# Nanobody mutations against a bacterial virulence factor domain-containing protein

Target, a bacterial virulence factor domain-containing protein: MGSPSSAGARATASSSPRSPGSRSEGSRSPELTVISWRDIPAQVVGGSGRSATRVQLSERFQEAIDAAAMKAGLHGTDGYLGEWRRAALACGDDLAVAVSAEAERIEQTMTDDDLARLARAGGRENA

Starting nanobody, numbered sequentially along the chain: QVQLVESGGGVVQPGRSLRLSCAASGFDLGFYDMGWYRQAPGKQRELVAYIVPRGSYTRYADSVKGRFTISRDNSKNTMYLQMNSLKPEDTAVYYCARKLPGDDEFDYWGQGTQVTVSS

Predicted starting complex, target first:
């Protein structure tokens, strides 16, 4: 892992408050996190920090998120940033396997038609 | 290995322009939100400009709107900050940083490049 100089690597975190909100405080394995914009998934993450295992879902998901944000009138506004969601999911001990499996499950279960419907609904399944 | 390397800083007179670059290696820049932050002596680090992976959303601090432009060229794995009409209050160390979309924190920061605006 590349480490910048100590001043650059950890000099200042974002001013946004941190709240783990769950039982885990970021060090407990084994959990993975699905990161979504509203109800549209974008990434699956296992672990925390620089050693986290991360899988970006295929581009069609980000395309759907962009379209949903435009439909919702949030494109170009701070409201877009406020709609990200994180959901923790229990998993097995092999985080790389668990993250890949969940990403593949999402890719196989959410069709292009599902994403198009979500985009037209502004990213909300119950809109 | 993840690296972010800023360049393009320097000493310039008020009213002049600089273009900062942030070269990424060890990861695909195109999957990350990216930000430029700055820190003046004695002050907290503040967001200057922010850009999402596809470039469709950008955000600027009020103090730089209309003067600074963030951009990215994912094919070169590089992010930019065009800084026009520089003022003495823009003097700071400028950092680039990456964040997973939806995370609370940036997970990697560059070492910074000094920008000094003085007559």
């Amino acid at each position: 892992m590349g480490s910048p100089s100590s001043a650059g690597a950890r000099a200042t975190a974002s001013s946004s408050p941190r709240s783990p909100g769950s039982r885990s405080e970021g060090s407990r394995s084994p959990e993975l996190t699905v990161i979504s914009w509203r109800d549209i998934p974008a990434q699956v993450v296992g672990g925390s920090g620089r050693s986290a295992t991360r899988v970006q879902l295929s581009e069609r998901f980000q395309e759907a998120i962009d379209a949903a944000a435009m439909k919702a009138g949030l494109h170009g506004t701070d409201g877009y940033l406020g709609e990200w969601r994180r959901a923790a999911l229990a998993c097995g001990d092999d985080l790389a396997v668990a993250v890949s499996a969940e990403a593949e499950r999402i890719e196989q279960t959410m069709t292009d038609d599902d994403l198009a419907r979500l985009a037209r609904a502004g990213g909300r399944e119950n809109a | 290995q993840v690296q972010l390397v800023e360049s393009g800083g320097g000493v310039v007179q008020p009213g002049r322009s600089l273009r900062l670059s942030c070269a990424a290696s060890g990861f695909d820049l195109g999957f990350y939100d990216m930000g430029w932050y700055r820190q003046a002596p004695g002050k907290q680090r503040e967001l200057v400009a922010y850009i999402v992976p596809r470039g469709s959303y950008t955000r600027y601090a009020d103090s730089v709107k209309g003067r600074f432009t963030i951009s990215r060229d994912n094919s070169k794995n590089t992010m930019y900050l065009q800084m026009n009409s520089l003022k003495p209050e823009d003097t700071a160390v400028y950092y680039c940083a990456r964040k997973l979309p939806g995370d609370d924190e940036f997970d990697y920061w560059g070492q910074g490049t000094q920008v000094t605006v003085s007559s």

All structures and binding effects were computed, and none was tested experimentally.

## Round 1: F106->N

When F106->N was introduced into the starting nanobody, predicted binding declined sharply. F106, in CDR3, had no steady target contact, yet the variant could not be placed reliably on the target. The ring may have supported the loop's shape, and it was retained.

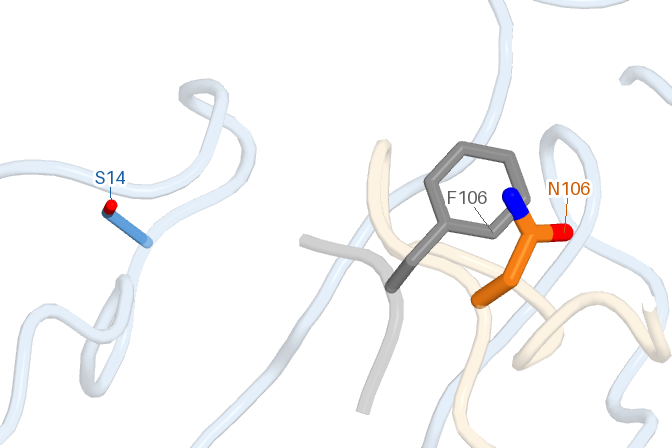
F106->N near target S14, with the old side chain gray, the new one orange and the target blue. Dashes in these pictures mark polar contacts in a single prediction; some don't hold up in repeat predictions, and the text doesn't count them.

## Round 2: Y108->T

Variant Y108->T showed essentially no change in predicted affinity. Neither side chain at this CDR3 position engaged the target steadily, and the parent sequence stayed as it was.

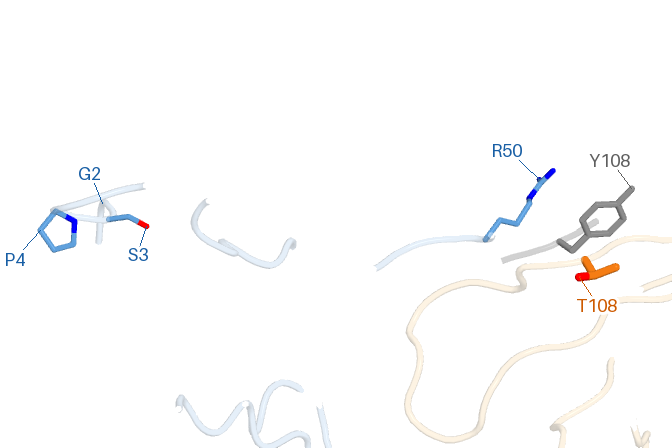
Y108->T with target G2, S3, P4 and R50.

## Round 3: F31->R

According to the prediction, the F31->R variant bound far better than the parent sequence. In CDR1, F31 had simply rested against target Q56. Arginine kept that contact, added a hydrogen bond from its backbone to Q56, lay against target E59, and hydrogen-bonded to target Q62 and the L57 backbone. A long, positive hydrogen-bond donor plausibly suited this polar, acidic patch.

Elsewhere, binder G30 and D103 gained hydrogen bonds to target Q62 and Q43, respectively, and binder L100 reached target Q56. The mutation was carried forward.

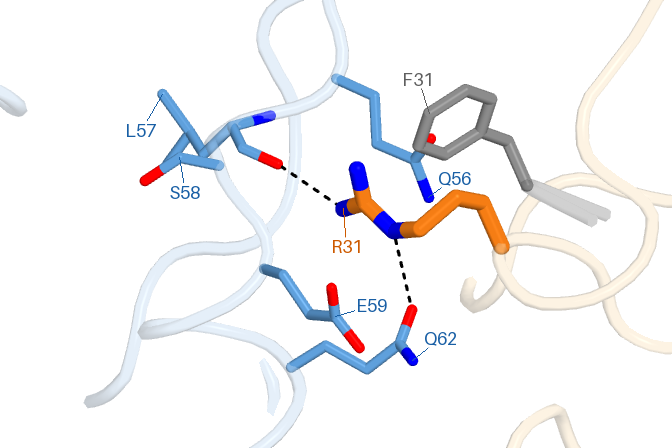
F31->R with target Q56, L57, S58, E59 and Q62.

## Round 4: R59->L/G102->I

With R59->L/G102->I in the parent sequence, predicted binding fell steeply, and no reliable binding arrangement emerged. R59 in CDR2 had formed a salt bridge with target D78, and the G102 backbone in CDR3 had hydrogen-bonded to target R86. Losing the charge or crowding the loop could each have been responsible. Both mutations were dropped.

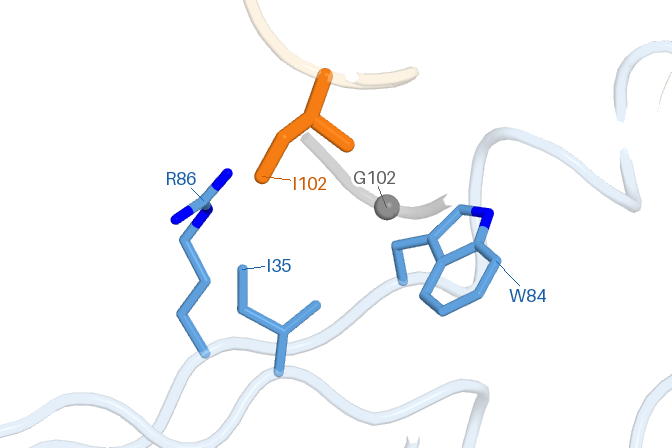
G102->I laid onto the earlier pose, with target I35, W84 and R86.

## Round 5: S56->I/L100->Y

Variant S56->I/L100->Y brought a gain in predicted affinity. S56 in CDR2 had only grazed the target, whereas isoleucine packed against target D66 and Y80 and made a hydrogen bond between its backbone and that of G76. In CDR3, tyrosine kept leucine's contacts with target Q43 and Q56 and added target R54. Binder G30 lost its bond to target Q62.

Both larger side chains probably covered more surface, but their contributions could not be separated. The pair entered the parent sequence.

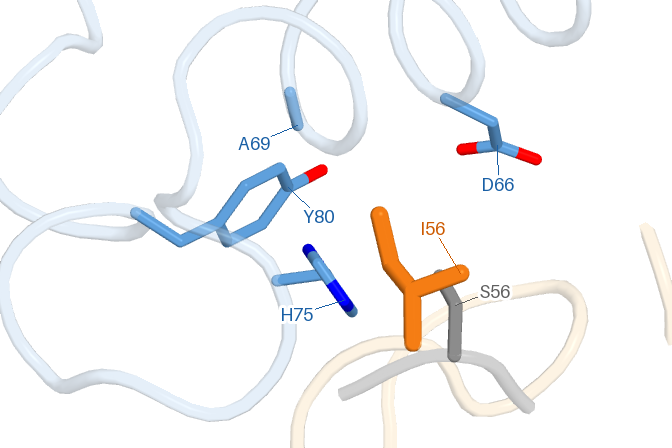
S56->I with target D66, A69, H75 and Y80.

## Round 6: Y57->Q

The Y57->Q variant was predicted to bind worse than the parent sequence. This CDR2 tyrosine had spanned target T77, D78, Y80 and L81 and hydrogen-bonded to D78. Glutamine touched target H75 and Y80 and bonded to the G76 backbone, which apparently did not replace the ring's broad packing. Y57 stayed.

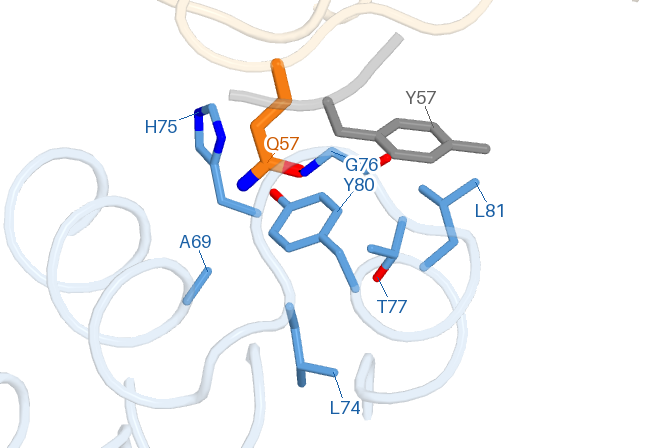
Y57->Q with target H75, G76, T77, Y80 and L81.

## Round 7: Y50->R/Y100->P

When Y50->R/Y100->P was introduced, modeled binding declined sharply. In CDR2, arginine packed against target L81, which Y50 had only brushed. Proline at binder position 100 kept contact with target R54 but lost Q43 and Q56. That lost packing, a constrained loop or the added charge might explain the result, and neither mutation was kept.

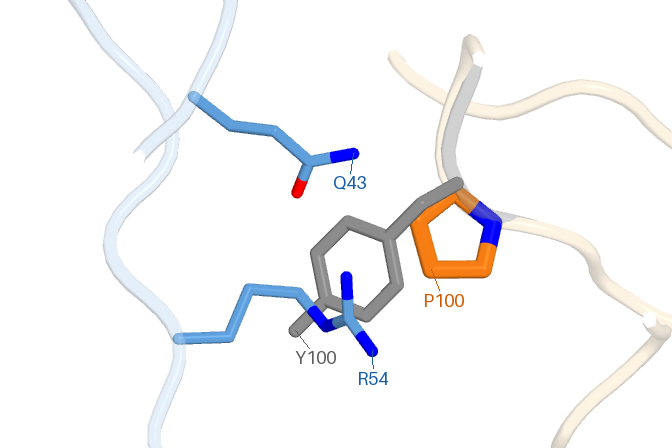
Y100->P with target Q43 and R54, the old binder laid onto the new pose.

## Round 8: R31->F/Y100->L

Variant R31->F/Y100->L, which restored two starting residues, showed a large loss in predicted affinity. F31 still touched target Q56 but lacked arginine's hydrogen bonds and E59 contact, while L100 traded target Q56 for I35.

Binder R54 lost its salt bridge to target E63 and replaced binder P53 against target Q62, and binder P101 lost its bond to target Q43. The result was consistent with the value of R31 in round 3, though L100 may have contributed. The variant was discarded.

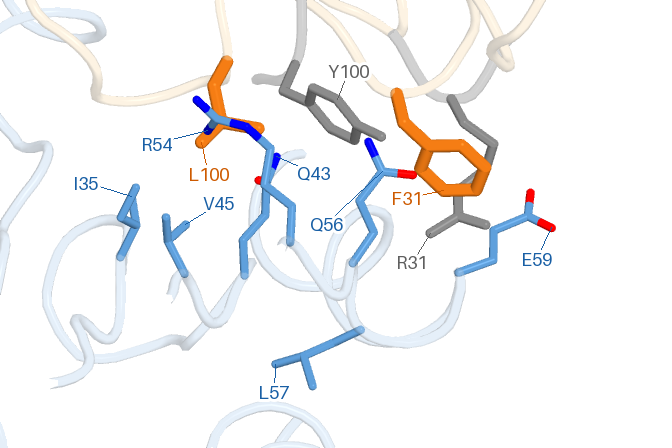
R31->F/Y100->L with target I35, Q43, R54, Q56, L57 and E59.

## Round 9: Y57->H/R59->K

According to the prediction, the Y57->H/R59->K variant bound about as well as the parent sequence. Histidine held target T77 and Y80 but lost D78 and L81, while lysine preserved the salt bridge to D78 and touched T77. Binder T58 gained a backbone hydrogen bond to target T77, and binder G102 lost its bond to target R86. Retaining a ring and a positive charge may have sufficed. The pair was not adopted.

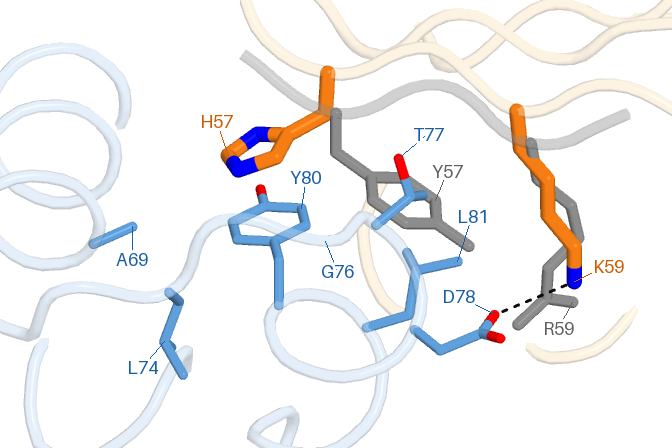
Y57->H/R59->K with target T77, D78, Y80 and L81.

## Round 10: R31->Y

Introducing R31->Y weakened predicted binding. Tyrosine kept the backbone hydrogen bond to target Q56 and the packing against E59, but lost the Q56 packing and the bond to L57. Binder Y32 gained a hydrogen bond to target Q56, while binder R54 lost its salt bridge to target E63. The ring seemed a poor substitute for arginine's flexible reach, and R31 remained.

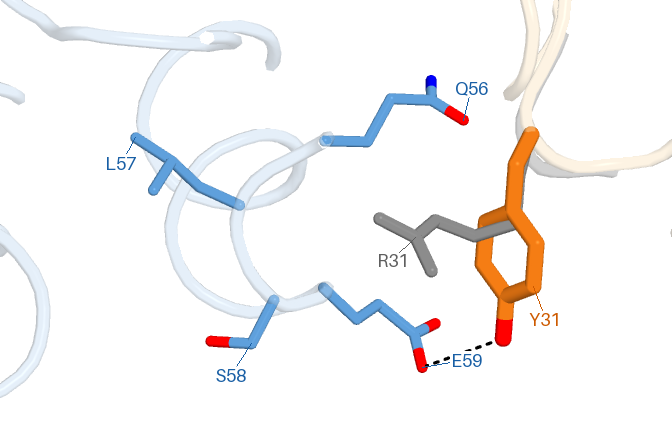
R31->Y with target Q56, L57, S58 and E59.

## Round 11: D103->E

Variant D103->E gave no appreciable change in computed affinity. This CDR3 aspartate had hydrogen-bonded to target Q43 and formed a salt bridge with target R54. The longer glutamate kept that bridge and exchanged the Q43 bond for a bridge to target R86 and contact with I35. Binder P101 and G102 lost their backbone bonds to the target, so gains and losses may have canceled. D103 was retained.

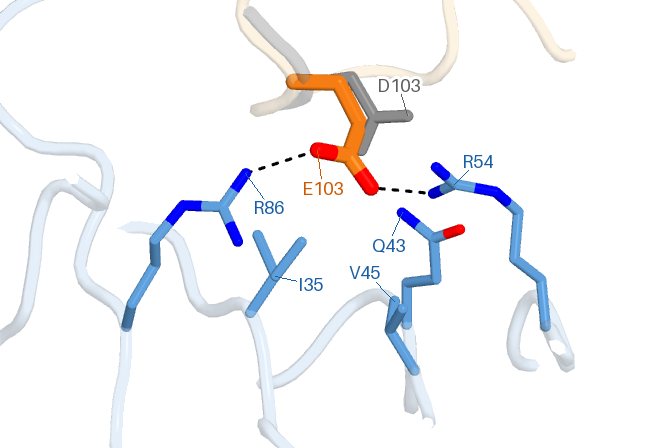
D103->E with target I35, Q43, R54 and R86.

## Round 12: R31->T

The R31->T variant was expected to bind worse than the parent sequence. Only its backbone hydrogen bond to target Q56 survived, presumably because threonine was too short to reach target L57 and E59. It was not kept.

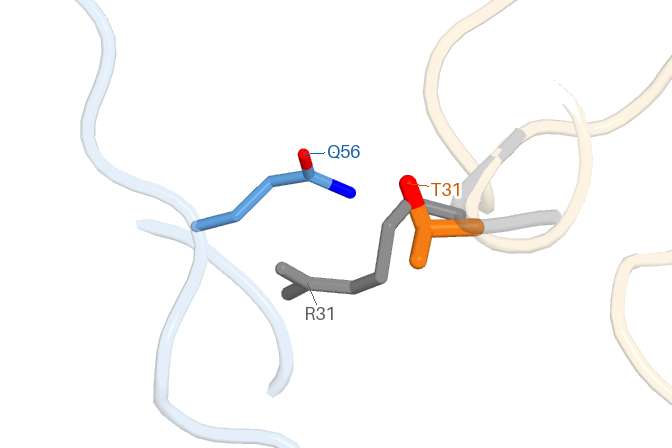
R31->T with target Q56, the old binder laid onto the new pose.

## Round 13: R31->N/D104->P

When R31->N/D104->P was introduced, predicted binding dropped greatly. Asparagine, like threonine, kept only the backbone bond to target Q56. In CDR3, position 104 skimmed target R86 before and after, and binder D107 gained a backbone hydrogen bond to target R50. Proline may have strained the loop on top of the lost arginine contacts, but neither mutation was tried alone. Both were set aside.

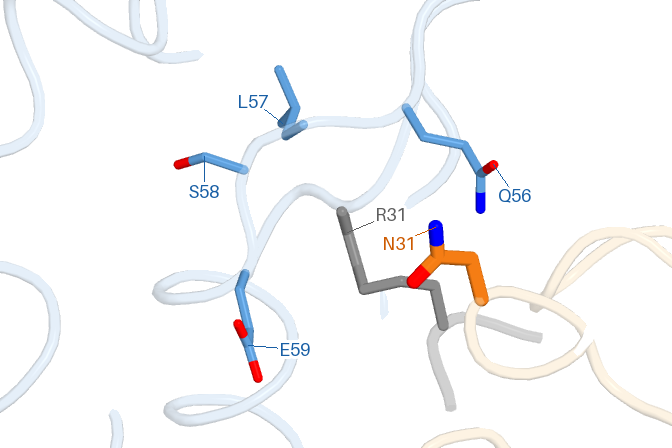
R31->N with target Q56, L57, S58 and E59.

## Round 14: V52->T

Variant V52->T showed a gain in predicted affinity. The two similarly sized CDR2 side chains both lay against target Y80, and the nanobody shifted on the target. The added hydroxyl made no new bond to the target, so the contacts did not explain the gain. T52 joined the parent sequence.

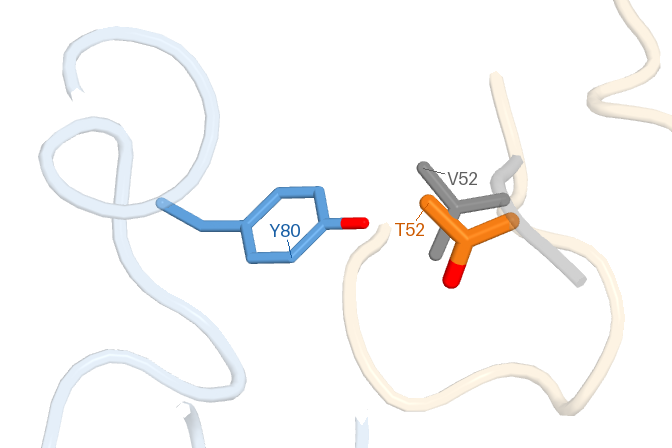
V52->T with target Y80.

## Round 15: R54->H/D104->V

According to the prediction, the R54->H/D104->V variant bound much like the parent sequence. Binder R54 in CDR2 had formed salt bridges with target E63 and D66, whereas histidine hydrogen-bonded to E59 and D66. Valine lost the faint contact with target R86. The nanobody shifted, and its R31 gained a salt bridge to target E59, possibly compensating. Neither mutation was carried forward.

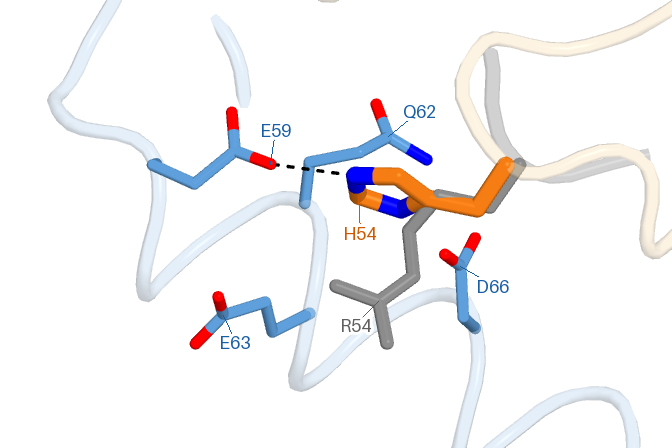
Binder R54->H with target E59, Q62, E63 and D66.

## Round 16: Y50->W

With Y50->W in the parent sequence, modeled binding held steady. The larger ring packed against target T77 and L81, where tyrosine had only grazed L81. However, the nanobody moved and its I56 lost contact with target H75, perhaps offsetting the extra packing. Y50 stayed.

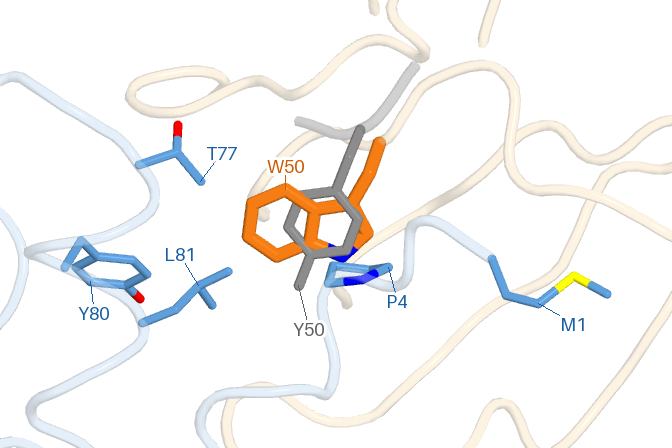
Y50->W with target T77, Y80 and L81.

## Round 17: D103->P

Variant D103->P left predicted affinity about the same. Proline gave up aspartate's polar bonds to target Q43 and R54 and settled against target I35, W84 and R86. In the shifted complex, binder D104 took over the salt bridge to target R54, which may explain the tolerance. The mutation was not adopted.

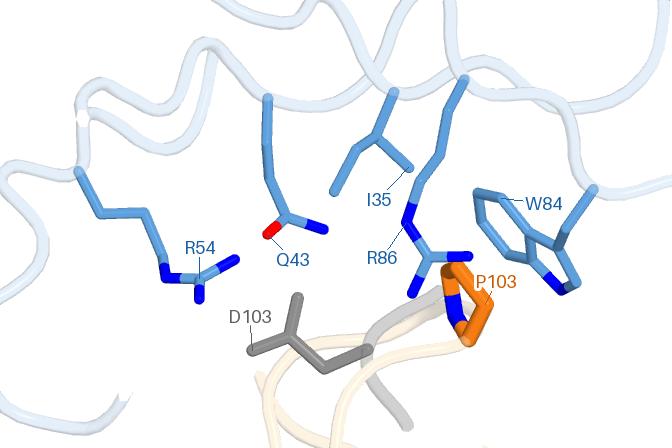
D103->P with target I35, Q43, R54, W84 and R86.

## Final design: F31->R/V52->T/S56->I/L100->Y

The best design came from round 14. Its interface was modeled with confidence, and it was predicted to bind far better than the starting nanobody.

Final sequence: QVQLVESGGGVVQPGRSLRLSCAASGFDLGRYDMGWYRQAPGKQRELVAYITPRGIYTRYADSVKGRFTISRDNSKNTMYLQMNSLKPEDTAVYYCARKYPGDDEFDYWGQGTQVTVSS

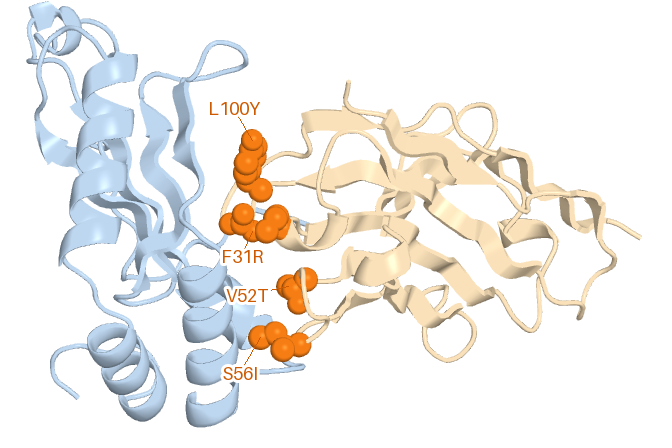
The final complex, with the target pale blue, the binder pale orange and the side chains that differ from the start as orange spheres.

## What the predictions favored

The clearest preference was for arginine at binder position 31, reaching along target Q56, L57 and E59. Aromatic or shorter replacements fared worse.

Around target Y80, the predictions favored threonine at binder position 52 and a ring at 57. Isoleucine at 56 was favored jointly with tyrosine at 100, which covered target Q43, R54 and Q56, while binder P101 lay against target W84. Complementary charges paired binder R54 with target E63 and D66, and binder D103 with target R54, though both positions tolerated substitutions when other polar contacts formed.

The predictions argued against asparagine at binder position 106, even though F106 made no steady target contact, and against the pairs R59->L/G102->I and Y50->R/Y100->P.